An antibody Fv against an Acidobacteriota PIN domain protein

The target, a PIN domain-containing protein from an Acidobacteriota bacterium: MKVHVLDANALYRFLTGGPGAEAVGRLFKGARDAEQPLRMSVVNWGEVYYTIARAQGFTETAKIMERVKLLPLAILEAGEAVTTRAAKLKAGYGLHYADCFAAATTPAGGVLVTSDTKDFKRIPGLRILSLPEHTGQSRGS

The starting Fv: VH: EVKLEESGGGLVQPGGSLKLSCAASGFTLNYPYMSWVRQTPDKRLELVAATRLATDASYYPDSVKGRFTISRDRAKNTLYLQMSSLKSEDTAMYYCTRVNYKREDRRSYWGQGTLVTVSA VL: DIVMTQSQKFMSTSVGDRVTVTCKASQNLWKELAWYQQKPGQSPKGLIYSASNRFSGVPDRFIGSGSGTDFTLTISNVQSGDLAEYFCQQDFFGIYTFGAGTKLELK

Predicted complex (target, then binder):
Amino acid sequence: MKVHVLDANALYRFLTGGPGAEAVGRLFKGARDAEQPLRMSVVNWGEVYYTIARAQGFTETAKIMERVKLLPLAILEAGEAVTTRAAKLKAGYGLHYADCFAAATTPAGGVLVTSDTKDFKRIPGLRILSLPEHTGQSRGS
Amino acid sequence: EVKLEESGGGLVQPGGSLKLSCAASGFTLNYPYMSWVRQTPDKRLELVAATRLATDASYYPDSVKGRFTISRDRAKNTLYLQMSSLKSEDTAMYYCTRVNYKREDRRSYWGQGTLVTVSA
Amino acid sequence: DIVMTQSQKFMSTSVGDRVTVTCKASQNLWKELAWYQQKPGQSPKGLIYSASNRFSGVPDRFIGSGSGTDFTLTISNVQSGDLAEYFCQQDFFGIYTFGAGTKLELK
């Protein structure tokens, strides 16, 4: 099974039931069934955390994120090696720095799951699974 | 061939501690989702601890949070439940459980249970 | 938290009958519901996962259905070995909440 890496928006949409939530849910079920977790950079995890916290406050966020711990999702630390890869992507392609961590966390042969395909397409060789939208909506960011 | 065997239950006074063990055979504890579920004398089932071993994440309901800790020993292929500050409400049969969703063996696995009695 | 309600504590049936056990959730589960069987003196056994999928070795006469908040387990052609207690269970990737159970008894 290919390694799937989630960016912040992919996880956020799953947690809130937004556009693409069913597609991410199917990926989680596949990861559970294969006993091979999806992956996410700790930097993008932090983005989900503060996004929920701004909407619902810290107490509710702590409850939500505690339940998320049991998703088949591995949170990968941002050590020097992955940070250097992210920094090179930032310098070379000009994506937002947190997005560079999502790309840098995606291994060769892996797939980045995102709704923001336009920015990530600037990175040569990065495989992308684009999250679908409802009729009349398009996602480029 | 997959077997789960709980042990370590017994009689303990309120405020006491016990450590339950769940020995696994027929699979390794690499990436299974594992949990402890208890059944109280009135037959109600309640999750008391869960862990996703691949990510080393753990979950506890409010009824036991801060008092129970799930852990594992990979060398012994064993899952543990450390229980402290025990209350009479904790009297139950304790099961360790796993669900396998792979096509060739989609099963839920439960041990035989180990009885914990908390009584003065 | 999510409350799972099995409104019938006991149900009477005869061998060969069709029986339907119901379960209602306090929140939308989509299809994240399981059914368990427990015979006297035994550990629980999984029957159904994701509302309608049978675990391995579960006979075709056990039929799960429903989505959202309303779920059923139908047992067709009841056998004497089916006289047991049945629990519904919400499953959010391993965070379990159980109903109080429905005991199936012989008339």

The site combined helices and loops. Target F28, L70, L71 and P72 offered nonpolar surface, bordered by charged K29, R32, D33, E35, E66, R67 and K69. Heavy Y33, R52 and Y59 gathered around target L70, light F92, F93 and I95 packed alongside, and heavy Y101 lay against target R32 and D33. Salt bridges joined heavy K65 to target E66, heavy R98 to target E35, and light E32 to target K29.

All structures and binding effects described here were computed, not measured. Each mutant was made from, and compared with, the best design so far, called the incumbent. Binder residues are marked heavy or light and numbered sequentially along each chain.

1. Heavy A50->F/R52->Y changed two CDR-H2 residues. The alanine had only grazed target L70, while the arginine packed against L71 and P72 and hydrogen-bonded to the backbone of L70 and L71. The mutant came out behind in the prediction. Both new rings packed on target L70, and the tyrosine also covered L71 and P72, but the hydrogen bonds were gone. Light F93 lost target R32, and light I95 lost R67. Added packing may not have repaid these losses, though neither mutation was tested alone.

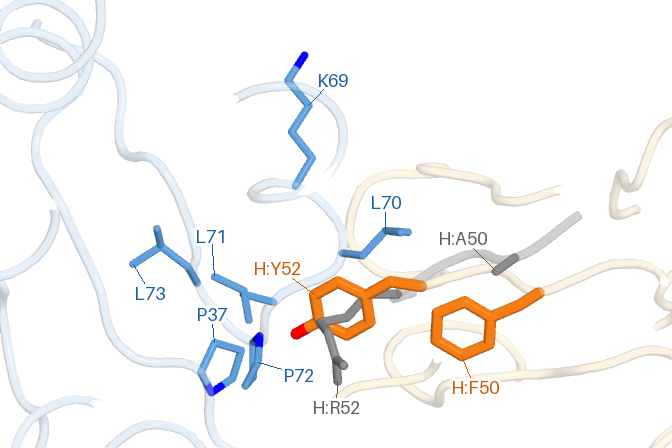
Heavy A50->F/R52->Y near target L70, L71 and P72, with old side chains gray, new ones orange and target residues blue. Here and below, any dashes link polar atoms that lie close in one sampled model; the text follows the consensus of the predictions, so the two can differ.

2. Heavy K102->R replaced a CDR-H3 lysine that brushed target D33 and E35. Predicted binding was essentially unchanged, and the incumbent stayed. The arginine was just as peripheral, as might suit an exchange that kept the charge. Elsewhere, heavy Y31 reached target P37, and heavy R106 approached the like-charged target R32.

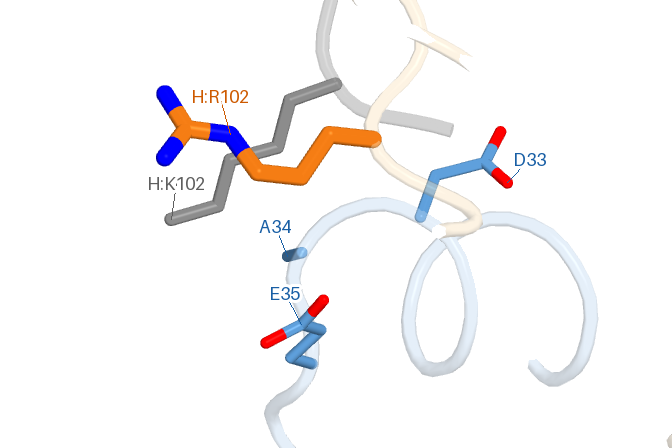
Heavy K102->R beside target D33, A34 and E35.

3. Heavy Y33->R exchanged a CDR-H1 ring that rested on target L70. This mutant was expected to be a much weaker binder. No reliable pose emerged, so its contacts were unknown. A flexible, charged side chain was probably a poor substitute for an aromatic face against leucine.

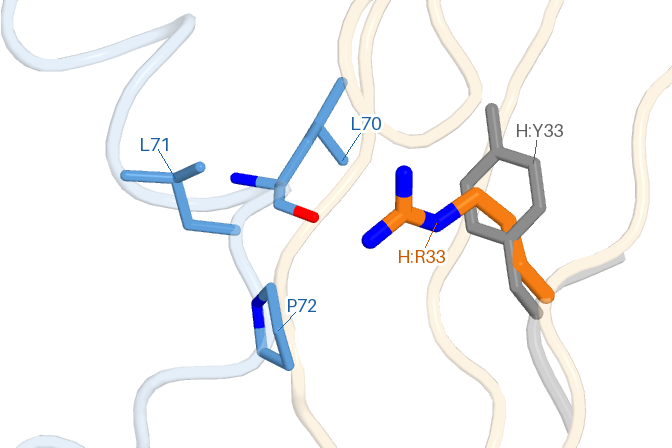
Heavy Y33->R with target L70, L71 and P72.

4. Heavy S58->L/Y59->Q altered adjacent CDR-H2 positions, where the serine had skimmed target L70 and the tyrosine had packed against it. The pair ranked far worse, and the complex could not be modelled with confidence. Loss of the ring was a plausible cause, but the leucine's part could not be separated.

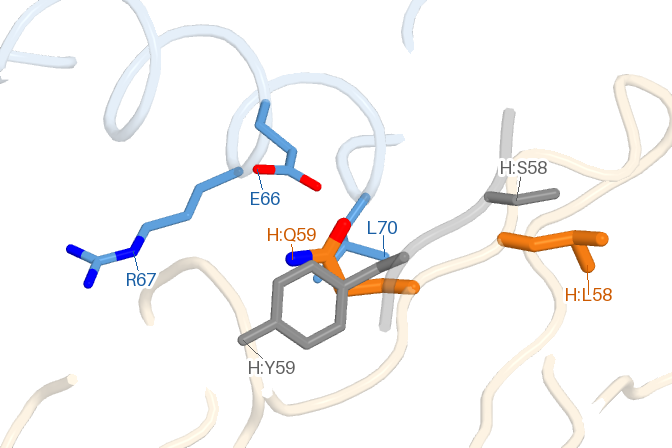
Heavy S58->L/Y59->Q near target E66, R67 and L70.

5. Heavy Y59->M changed only the tyrosine from that pair, removing its ring from target L70. The mutation was predicted to diminish binding sharply, again leaving no dependable pose. Since methionine is hydrophobic, nonpolar character alone seemed insufficient, and the ring's breadth and rigidity may have mattered.

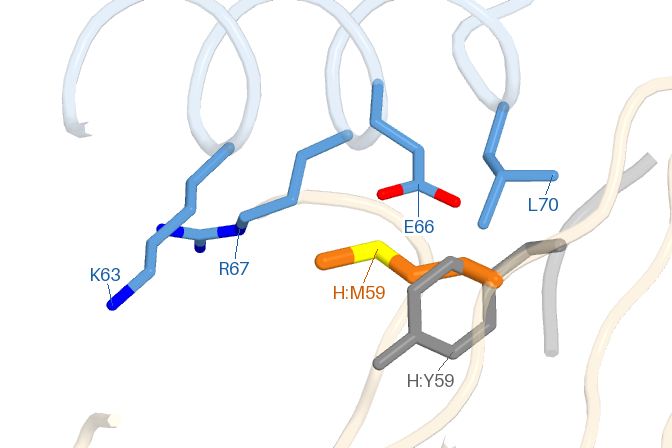
Heavy Y59->M with target K63, E66, R67 and L70.

6. Heavy Y59->N put a short amide in place of the same partner of target L70. It fell far behind in the prediction. The binding geometry was uncertain, but asparagine presumably offered too little surface to cover the leucine.

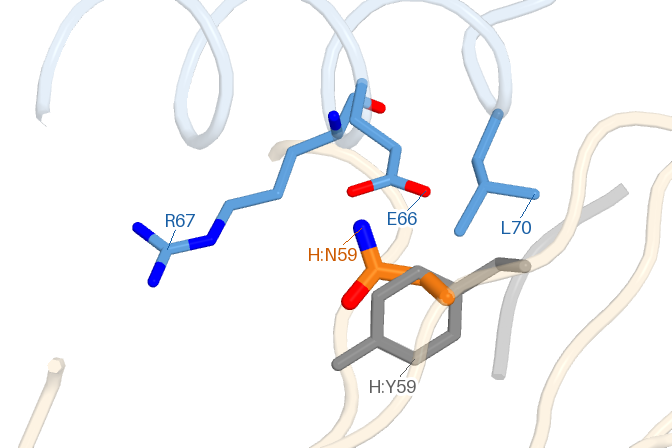
Heavy Y59->N with target E66, R67 and L70.

7. Heavy Y101->N replaced the CDR-H3 ring lying on target R32 and D33. It was expected to reduce affinity. The asparagine kept contact with D33 and hydrogen-bonded to the R32 backbone, while light F93 gained target F14 but lost R32 and P72. The new bond apparently did not make up for the ring's broad packing.

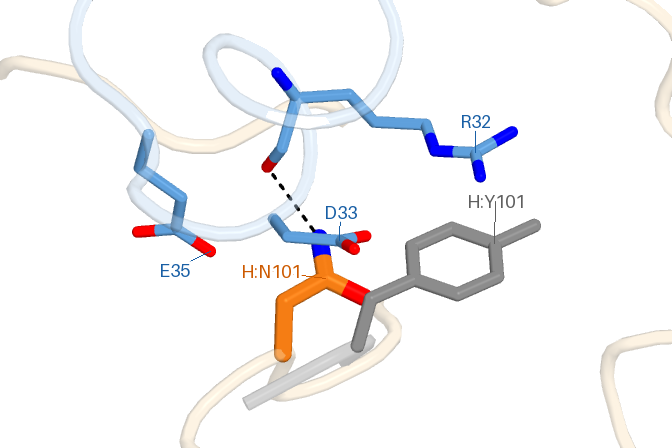
Heavy Y101->N beside target R32, D33 and E35.

8. Heavy Y101->D introduced a carboxylate where that ring had met target R32 and D33. The mutant ranked far worse and had no trustworthy pose. Aspartate was about as small as asparagine, and its charge may also have been repelled by target D33 and E35, despite the nearby arginine.

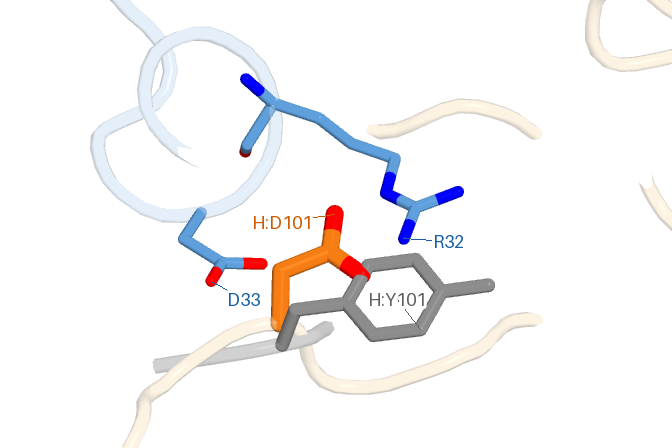
Heavy Y101->D beside target R32 and D33.

9. Light W30->Y exchanged a CDR-L1 tryptophan that had no persistent contact with the target. The mutation was predicted to boost binding greatly, and this mutant became the incumbent. The tyrosine made no persistent contact either, so the contacts did not explain the gain.

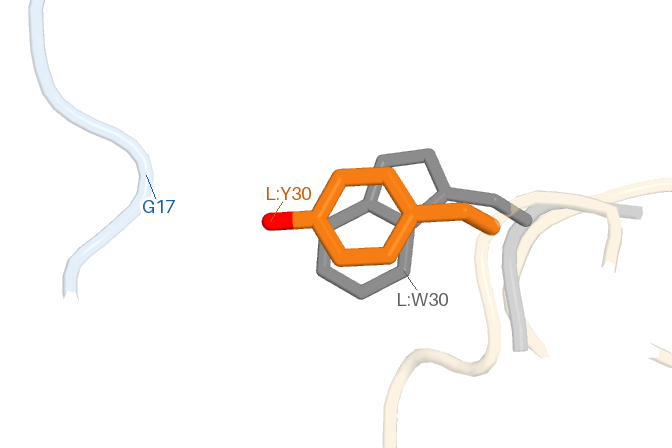
Light W30->Y near target G17.

10. Light K31->E reversed the charge of the next residue, which also lacked a steady target partner. Against the new incumbent, it was expected to be a far weaker binder. The glutamate formed a salt bridge with target K29, but heavy A54 and T55 lost their packing on target P37, and heavy T55 also left A74. An attractive local pairing may have come at the expense of the fit elsewhere.

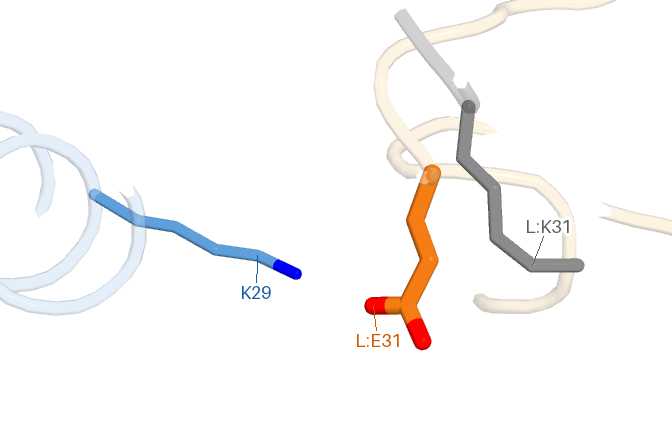
Light K31->E with target K29.

11. Heavy Y101->S/light F93->Y changed a ring in each CDR3. In the incumbent, heavy Y101 packed on target R32 and D33, and light F93 on target F14 and L71. The combination came out far behind in the prediction. Both replacements kept those partners, and the new tyrosine added target L15. However, heavy K102 lost the packing and salt bridge it had made with target E35 in the incumbent, and heavy R106 neared target R32. The result fitted a preference for a large residue at heavy 101, although the added light-chain hydroxyl could also have contributed.

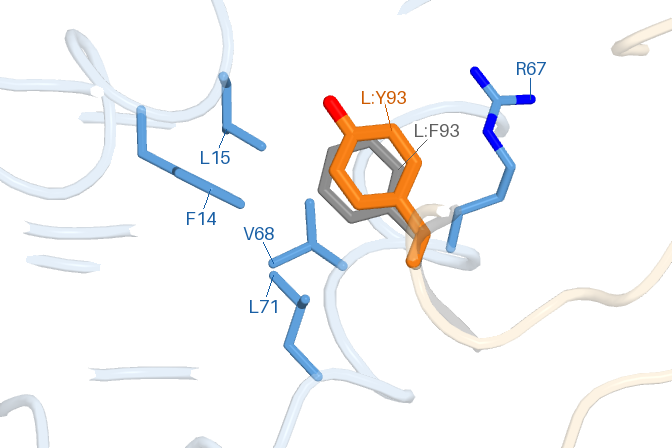
Light F93->Y among target F14, L15, R67, V68 and L71.

12. Heavy R106->Y replaced a CDR-H3 arginine with no lasting target contact. It was expected to reduce affinity substantially. The tyrosine found no lasting partner either. Light F92 gained target F14, but heavy R98 lost its salt bridge to target E35, heavy K102 its packing on E35, and heavy T55 its contact with A74. The effect was probably indirect, perhaps through the seating of the loop.

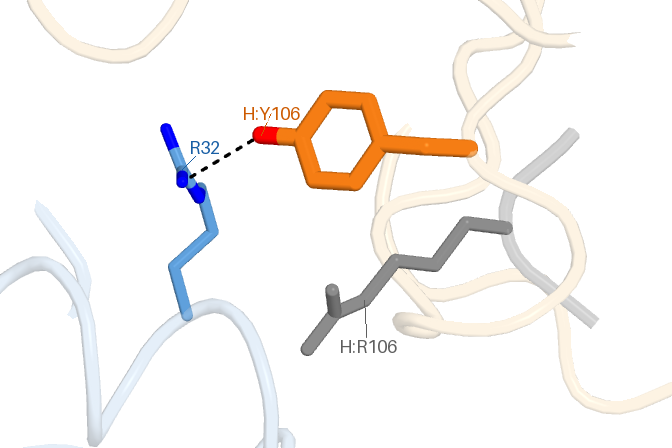
Heavy R106->Y near target R32.

13. Heavy Y59->D substituted an acid for the ring against target L70. It ranked far worse, with no convincing pose. As with the other replacements here, the missing ring was the likely problem, and a negative charge near target E66 may have compounded it.

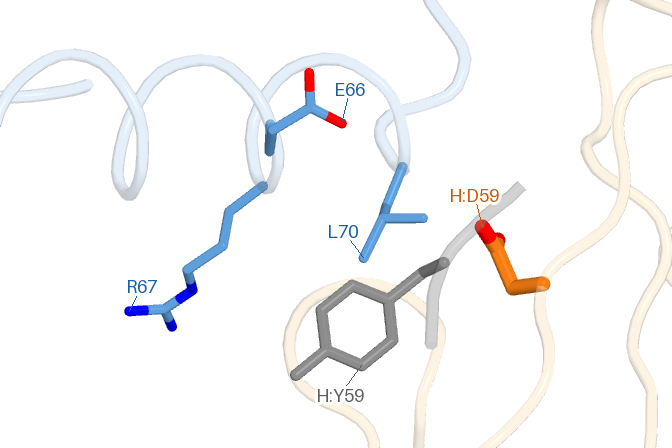
Heavy Y59->D with target E66, R67 and L70.

14. Heavy A50->I enlarged the alanine at the margin of target L70. The prediction placed it about level with the incumbent, which was retained. The isoleucine packed on L70 and the pose shifted. Heavy Y33 gained target R32 and a hydrogen bond to the L70 backbone, and heavy Y59 reached target E66. Heavy R52 gave up its bond to L70 and its packing on L71, and heavy A54 left P37. Gains and losses appeared to cancel.

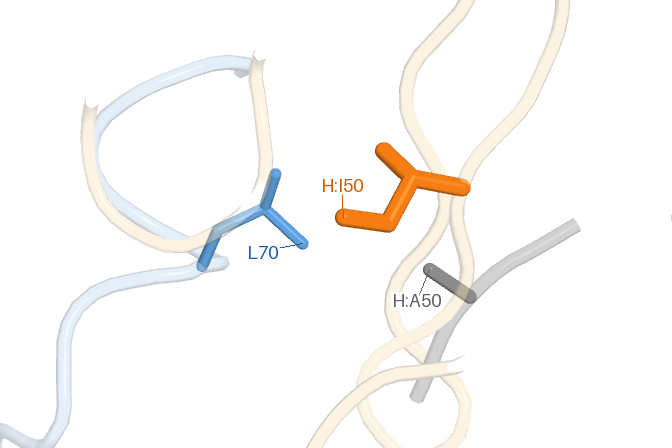
Heavy A50->I beside target L70.

15. Heavy R106->Y/light E32->D combined replacement of the arginine, which had no steady partner, with shortening of the CDR-L1 glutamate paired with target K29. The mutant was expected to enhance affinity and became the incumbent. The aspartate kept the salt bridge, the tyrosine grazed target R32, and the pose shifted with the same exchanges described for mutant 14. Those exchanges had brought no gain there, so they alone did not explain this one. Because heavy R106->Y by itself had ranked far worse, the shorter acid evidently changed the outcome, perhaps by adjusting how the Fv sat. It was never tested alone.

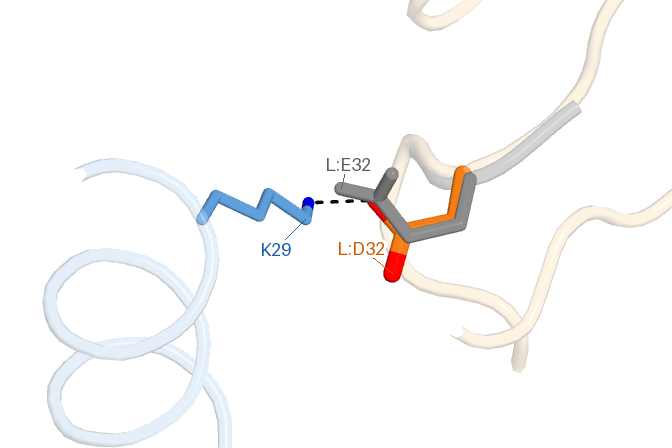
Light E32->D with target K29, the old binder superimposed on the new pose.

The best design overall was mutant 15, carrying light W30->Y, light E32->D and heavy R106->Y: VH: EVKLEESGGGLVQPGGSLKLSCAASGFTLNYPYMSWVRQTPDKRLELVAATRLATDASYYPDSVKGRFTISRDRAKNTLYLQMSSLKSEDTAMYYCTRVNYKREDYRSYWGQGTLVTVSA VL: DIVMTQSQKFMSTSVGDRVTVTCKASQNLYKDLAWYQQKPGQSPKGLIYSASNRFSGVPDRFIGSGSGTDFTLTISNVQSGDLAEYFCQQDFFGIYTFGAGTKLELK

It ranked far better than the starting Fv, and its interface was modelled with confidence. In this pose, light Y30 packed on target A21 and E22 and hydrogen-bonded to the G17 backbone.

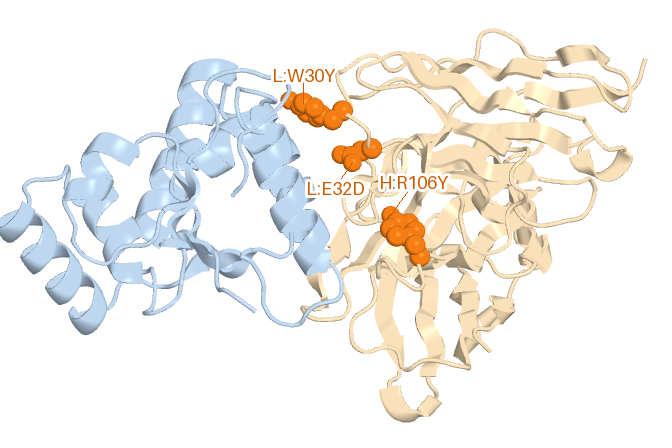
The final complex, with the target pale blue, the binder pale orange and side chains that differ from the start as orange spheres.

The predictions favored aromatic cover for this target's nonpolar patch: tyrosines at heavy 33 and 59 against target L70, and another at heavy 101 over R32 and D33. Light F92, F93 and I95 completed the packing around target F14, F28, R67 and L70 to P72, though their alternatives were little explored. At the rim, the preferred design had tyrosine rather than tryptophan at light 30, an acid at light 32 for target K29, and heavy K65 opposite target E66. Tyrosine at heavy 106 was favored only alongside aspartate at light 32. The predictions argued against trading the heavy-chain interface rings for smaller, flexible or charged side chains, against glutamate at light 31, and against judging a mutation by a new hydrogen bond or salt bridge without checking what the rest of the interface lost.